Q: How does a nanobody grip a mostly helical surface where leucine, methionine and phenylalanine side chains lie among polar groups and backbone carbonyls?

A: It has to cover nonpolar atoms without crowding them or stranding polar ones away from water. Here that surface belongs to an antibiotic biosynthesis monooxygenase from Solirubrobacterales. All structures and binding effects are computed predictions, with no experimental measurement behind them.

Q: The target sequence is: MSVRTAVTMTLDKDDLDEVVGIFTTFIKDVQEKDYGVLTYHYFVDDGDRPVIHVFEEYESSKAHLDHFANIDMQAVARLMELVTLSEPHYYGEPSVDEQELLKGFGNVHYHRPLISIEEPATR

The starting nanobody is: EVQLVESGGGLVQTGGSLRLSCTASGSITIFSLMGWYRQVPGTQYELVAGIFSAGNTGYEDSVKGRFTISRDNAKNTLYLQMNSLKPEDTGMYYCAGIRFSGGRSSWGQGTQVTVSS

Predicted structure:
């Protein structure tokens, strides 16, 4: 079953270019080696204090854990110096290993599936 | 708050080894990332080795193959095995635990590593 996460980041506008550079590195790594990542999207609100919305989708709990195994730790450490994360939202059925991993995110808001489409409409 | 205390620093000759320990006052599983930082004289801290709660590790390029980070969750202890030490490894080494979601990070007071020629 697929897993989705959502989080926001706030940062000083003067750091935005550096943060986008870090995101570019993450996207490159995901496209080269994180085969279970279905979506990996960054969106930004305009303004004097930017807010970045991050939406990720993984084909499984295993794929979600594999992403953290592959991520560039130096880039993550630098990113955490520049941004403040919101409390994350998790959509799916969390595994025990995922719950252990996510303890470091503080209060994680878990949302279990209710109803969804099975497949996109075919044209 | 979880308190971190480093030990194991000291004076060592080039090519030597040291093992740093970082003991926590509570569970280290609350941290998404734990790591060893060193202070470059004059300005900034840099992460030299880190370990995610999932167990994967990362290293600064200059220490890859020489340093090994590990942790023992049962003992609430983080380790750094430092082999093939060089004079440029000299510095103050800090243990840190980082929560990603804006929570409190924990830092130790540091342990001095000095590598002589």

Numbering runs sequentially along each chain, not by an antibody scheme. Substitutions are in the binder, each compared with the template, the best design so far. Would Phe100→His hurt binding?

A: Yes, it is predicted to hurt, so the template stays. In CDR3, Phe100 rests against the target's Val76, Met80 and Phe105, with a backbone hydrogen bond to Gly104. The histidine variant cannot be placed reliably; a polar ring may suit these greasy neighbours poorly.

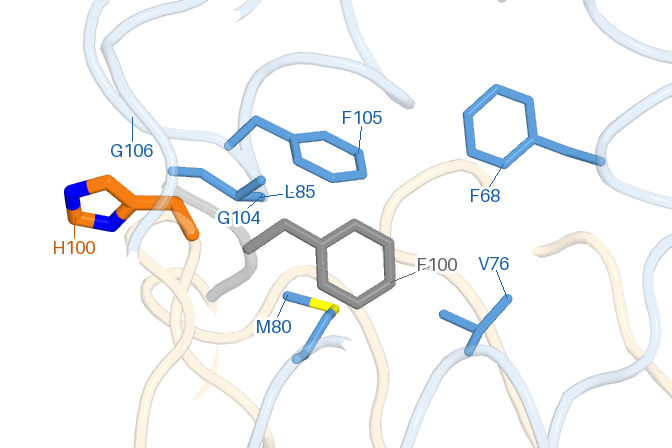
Phe100→His near target Val76, Met80 and Phe105, with the old side chain gray, the new one orange and target residues blue. The close-ups each come from a single predicted structure, whose polar contacts are dashed; the text follows the consensus of the predictions, so the two can differ.

Q: Does Ile30→Met tend to improve or spoil binding?

A: It seems to do neither in the predictions, and isoleucine stays. Either side chain at this CDR1 position only grazes the target's Lys103 and Gly104.

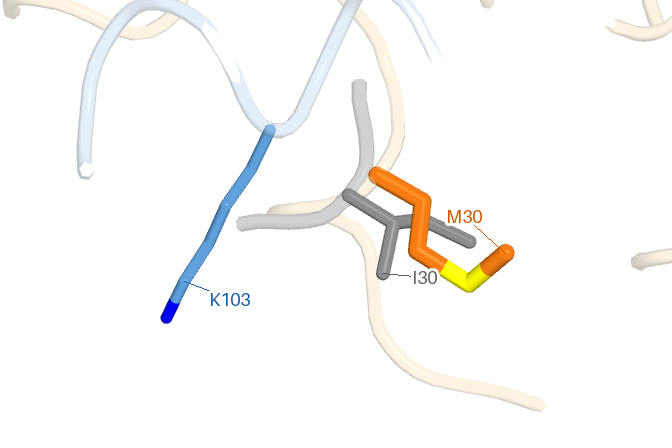
Ile30→Met beside target Lys103.

Q: Is Phe31→Ser a favourable change?

A: No, it is predicted to be strongly unfavourable and is dropped. Phe31 only brushes the target's Gly104, yet with serine no dependable binding arrangement emerges. The contacts do not explain this; perhaps the ring supports the shape of CDR1.

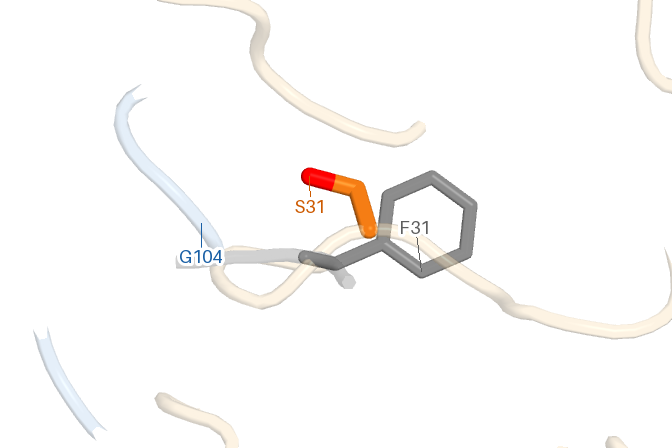
Phe31→Ser beside target Gly104.

Q: Is Thr29→Tyr likely to be harmful?

A: No, it is likely neutral, and threonine stays. Thr29 in CDR1 skims the target's Lys103. Tyrosine also reaches Glu100 and Gly104, but all its contacts are slight.

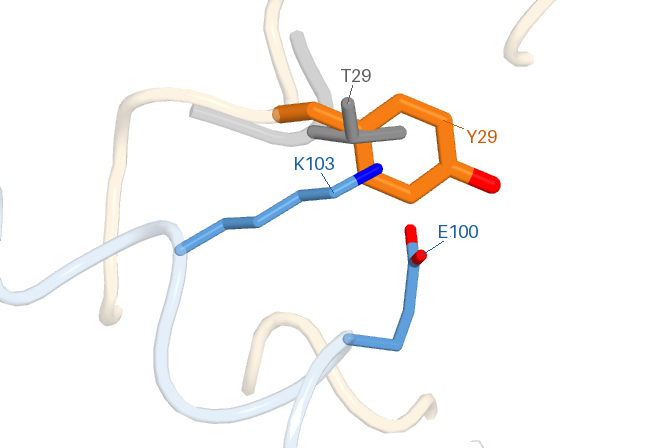
Thr29→Tyr near target Glu100 and Lys103.

Q: What is the binding outcome of Phe100→Gly?

A: No meaningful shift is predicted, so phenylalanine stays. Glycine gives up the ring's packing and only grazes the target's Leu85, Gly104 and Phe105. The binder's Ser32 loses its hydrogen bond to Gly104 but settles against Phe105, while its Leu33 meets target Ala77. That rearrangement may offset the missing ring.

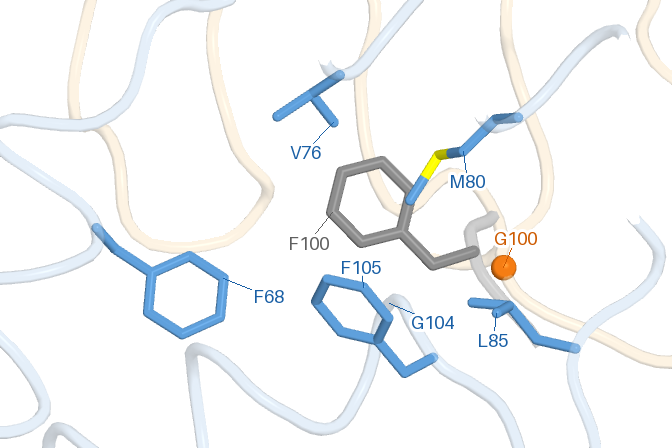
Phe100→Gly among target Val76, Met80, Leu85 and Phe105.

Q: Is Gly50→Tyr a gain-of-affinity substitution?

A: No, predicted affinity falls, and glycine stays. Gly50 in CDR2 lies just within reach of the target's Met73. With tyrosine the complex becomes uncertain, possibly because a large ring has no room there.

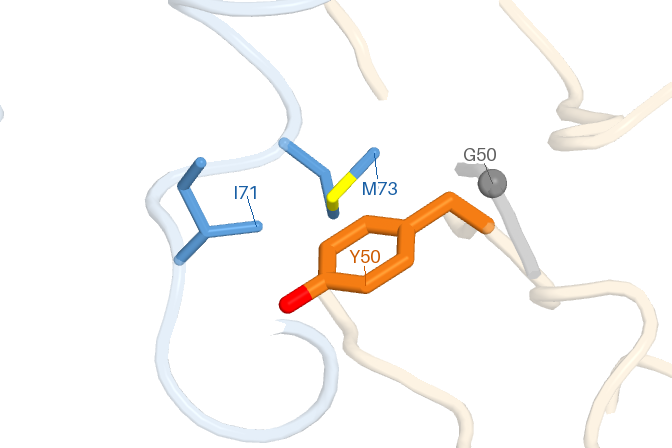
Gly50→Tyr near target Ile71 and Met73.

Q: Would Gly102→Arg weaken the binder's hold?

A: No, it likely has no real effect, and is not kept. Neither residue at this CDR3 position makes lasting contact with the target. Elsewhere, binder Ile98 gains contact with target Ala77, while binder Ser101 loses its hydrogen bond to the backbone of target Phe105.

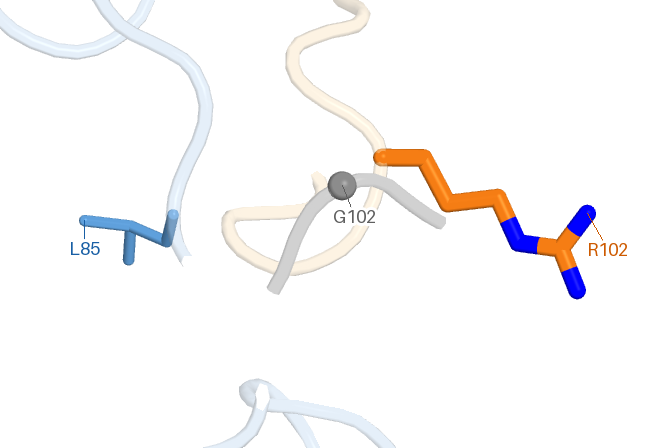
Gly102→Arg with target Leu85.

Q: Does the Tyr59→Pro substitution tend to improve binding or spoil it?

A: It is predicted to do neither, so tyrosine stays. This CDR2 position has no persistent target contact before or after. The binder's Ile98 and Ser101 make the same trade as in the previous variant.

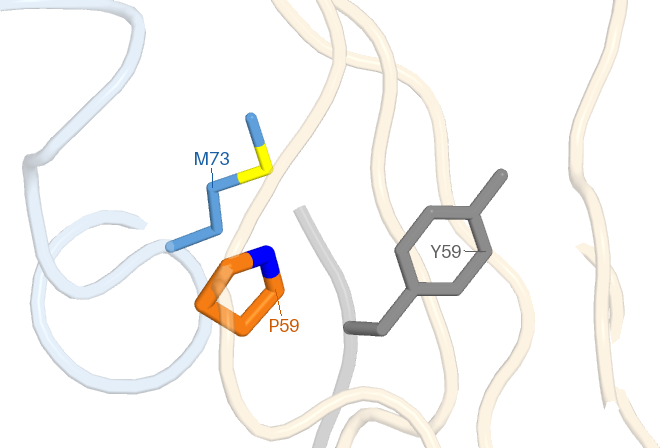
Tyr59→Pro near target Met73, with the old binder laid onto the new pose.

Q: Is Asn56→Phe favourable for binding?

A: Yes, it is predicted to be strongly favourable, and this variant becomes the template. Asn56 in CDR2 hydrogen-bonds to the backbone of target Phe68 and touches Ala69. Phenylalanine gives up that bond but lies against Leu65, Phe68 and Ala69. Covering this nonpolar helical patch is probably worth more than a hydrogen bond that water could also supply. Binder Ile98 also meets target Ala77, though that happened in neutral variants too.

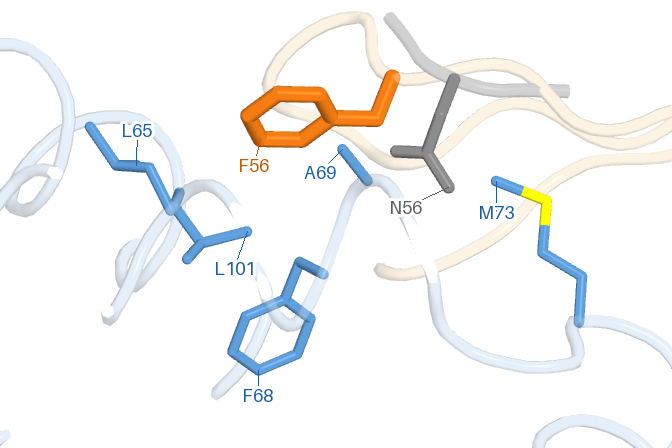
Asn56→Phe against target Leu65, Phe68 and Ala69.

Q: Is Leu33→Tyr likely to do harm?

A: Yes, a large loss is predicted, so leucine stays. In the new template, Leu33 of CDR1 sits against the target's Ala77. The tyrosine variant finds no convincing placement, which suggests that a long, rigid ring does not fit beside this helix.

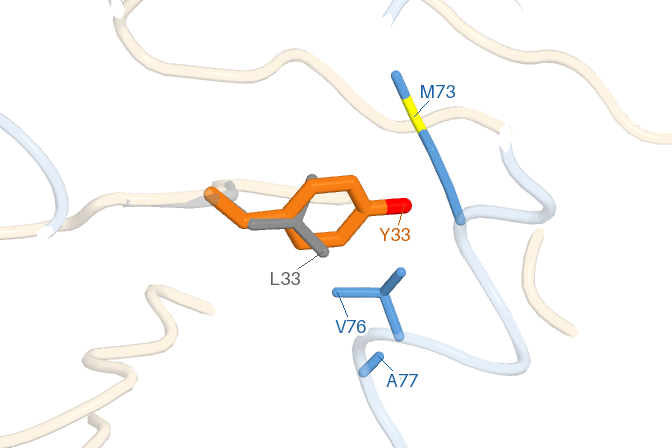
Leu33→Tyr near target Met73, Val76 and Ala77, with the variant laid onto the earlier design's pose.

Q: What does Ser101→Ala do to binding?

A: No meaningful shift is computed, and serine stays. In this template, Ser101 of CDR3 only skims the target's Phe105 and Gly106, so its hydroxyl seems dispensable. Alanine adds glancing contacts with Leu85 and Ser86, and binder Ser32 gains a backbone hydrogen bond with target Gly104.

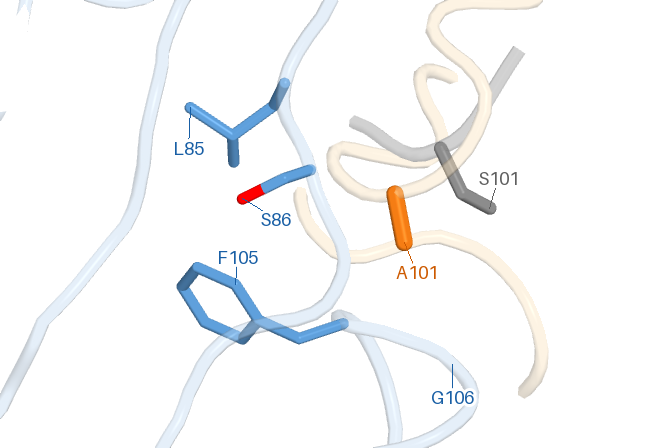
Ser101→Ala near target Leu85, Ser86, Phe105 and Gly106.

Q: Does Phe100→Tyr raise affinity?

A: No, it sharply reduces predicted affinity and is dropped. Phe100 now nestles among the target's Val76, Met80, Leu85 and Phe105. With just a hydroxyl added, the binder can no longer be positioned with confidence. As with histidine, a polar group may be unwelcome in this pocket.

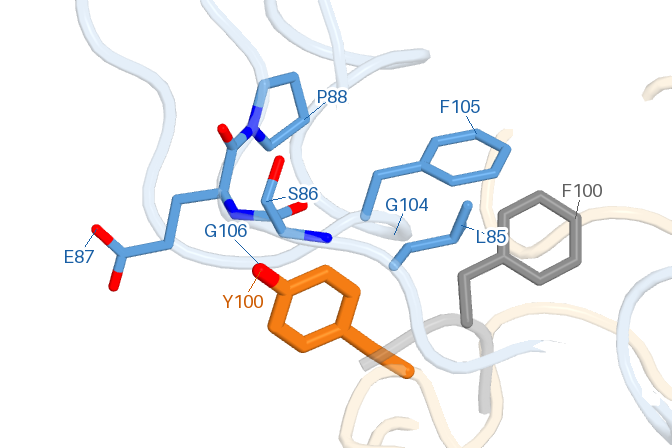
Phe100→Tyr near target Leu85, Ser86 and Phe105.

Q: Would Gly58→Lys hurt how the binder sticks?

A: Yes, it is predicted to hurt, and glycine stays. Gly58 in CDR2 grazes the target's Met73. Lysine lies against Met73 and hydrogen-bonds to the backbone of Asn70 and Ile71, but brings its positive charge near the target's Lys33. That repulsion may outweigh the new contacts.

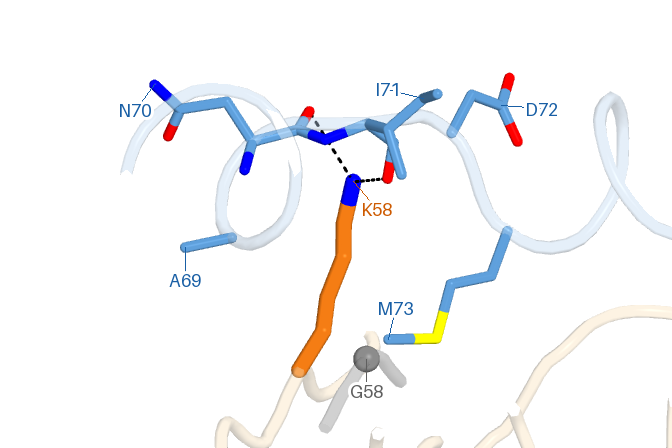
Gly58→Lys near target Asn70, Ile71 and Met73.

Q: Does Phe100→Leu tend to help or spoil binding?

A: It is predicted to spoil it badly, so phenylalanine stays. Leucine keeps the target's Met80 and Phe105 but loses Val76 and Leu85, so being nonpolar is apparently not enough. Lost packing cannot be the whole story, since glycine was tolerated, albeit on the earlier template and with neighbouring contacts rearranged.

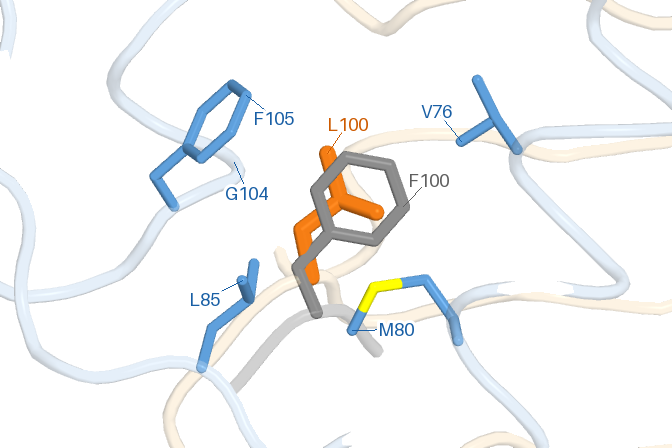
Phe100→Leu among target Val76, Met80, Leu85 and Phe105.

Q: Would you call Leu33→Phe favourable?

A: No, it is predicted to be very unfavourable, and leucine stays. Where leucine meets the target's Ala77, phenylalanine leaves the complex without a trustworthy arrangement. Tyrosine did likewise, which points to the ring's bulk or shape rather than the hydroxyl.

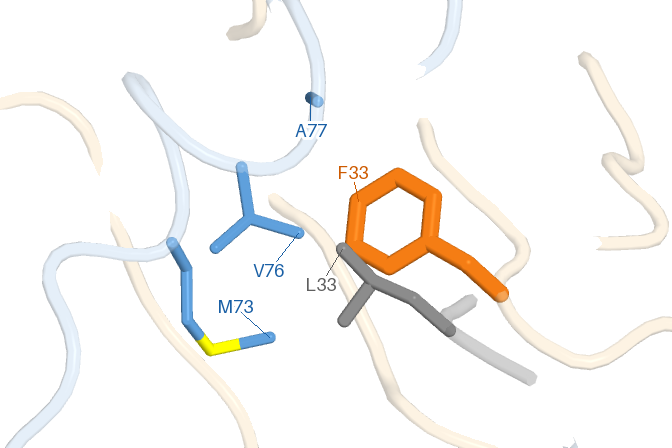
Leu33→Phe near target Met73, Val76 and Ala77.

Q: Is Ala54→Gly likely to be harmful?

A: No, it is likely beneficial, and joins Phe56 in the template. Ala54 in CDR2 presses on the target's Leu101, whereas glycine only brushes Glu100 and Leu101. Binder Phe52 gains contact with target Val76, and binder Ser32 trades packing against target Gly104 for a backbone hydrogen bond with it. Removing the methyl may let the loop settle more comfortably.

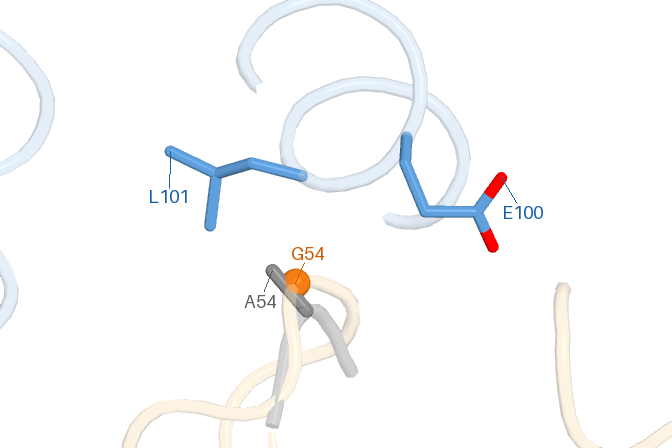
Ala54→Gly beside target Glu100 and Leu101.

Q: What is the outcome of Gly102→Ala?

A: No real change is predicted, and glycine stays. Like glycine and arginine, alanine has no steady partner on the target here.

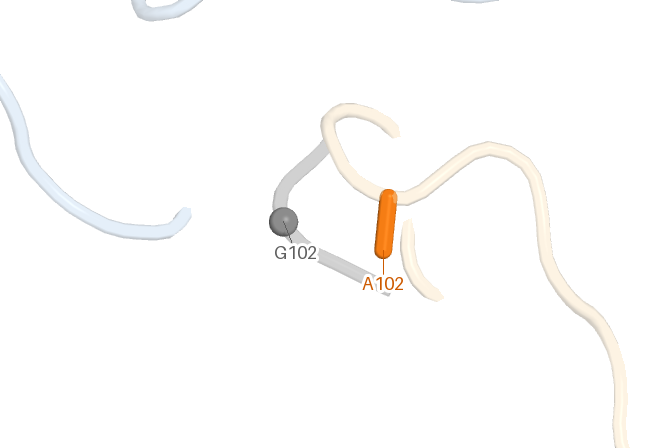
Gly102→Ala, with no target residue close enough to be drawn.

Q: Is Phe100→Trp a gain in affinity?

A: No, computed affinity drops, so phenylalanine stays. Tryptophan keeps the target's Met80, Leu85 and Phe105 and reaches Leu79 and Val83, while binder Leu33 gains target Met80. However, the contact with Val76 and the template's backbone hydrogen bond to Leu85 disappear. The larger ring may push the loop out of register.

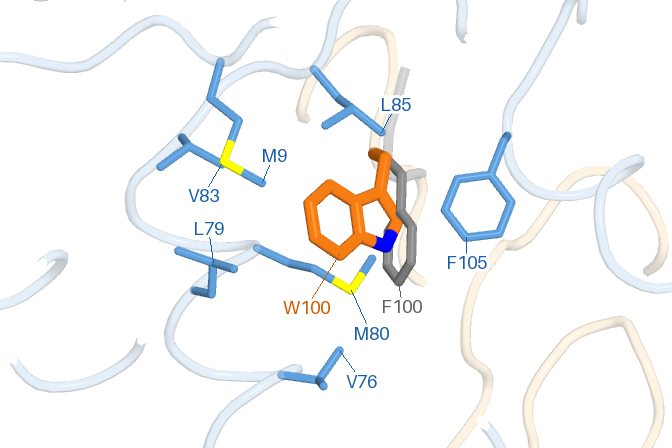
Phe100→Trp among target Val76, Leu79, Met80, Val83, Leu85 and Phe105.

Q: Would Phe52→Leu hurt binding?

A: No, it should actually help, by prediction, and it enters the template. Phe52 in CDR2 touches the target's Phe68, Ile71, Met73 and Val76; leucine keeps only Met73. Binder Ile98 also loses target Ala77, and binder Phe100 loses Val76. In exchange, binder Ser32 meets target Met80, and binder Leu33 meets Met73 and Met80. The smaller side chain may let CDR1 sit closer to the helix.

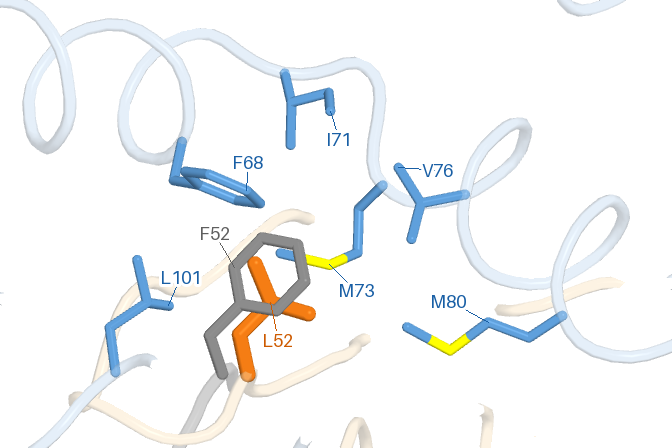
Phe52→Leu near target Phe68, Ile71, Met73 and Val76.

Q: Which design is best overall?

A: The one carrying Asn56→Phe + Ala54→Gly + Phe52→Leu, all in CDR2. It is predicted to bind far better than the start, with a confidently modelled interface.

Its sequence is: EVQLVESGGGLVQTGGSLRLSCTASGSITIFSLMGWYRQVPGTQYELVAGILSGGFTGYEDSVKGRFTISRDNAKNTLYLQMNSLKPEDTGMYYCAGIRFSGGRSSWGQGTQVTVSS

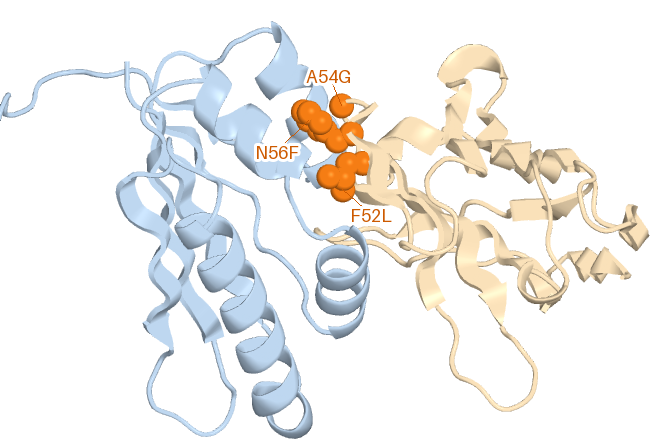
The final complex, target pale blue and binder pale orange, with side chains that differ from the start as orange spheres.

Q: What does this target want from a binder?

A: The predictions favor nonpolar side chains of well-matched size. Phenylalanine at binder position 56 covers the target's Leu65, Phe68, Ala69 and Leu101. Phenylalanine at 100 fits among Leu79, Met80, Val83, Leu85 and Phe105, and no replacement tried improves on it. Between them, the binder's aliphatic Leu33, Leu52, Ile98 and framework Leu47 cover the stretch from target Met73 to Met80.

Hydrogen bonds involving backbone atoms complete the modelled interface: binder Ser32 to target Gly104, Ser53 to Leu101, Leu47 to Gln74, and Phe100 to Leu85.

The predictions also favor keeping binder Phe31, and glycine at 50, 54 and 58. They disfavor aromatic rings at 33, tyrosine at 50, lysine at 58 near the target's own lysine, and polar rings, leucine or tryptophan at 100. The substitutions tried at 29, 30, 59, 101 and 102 make little predicted difference.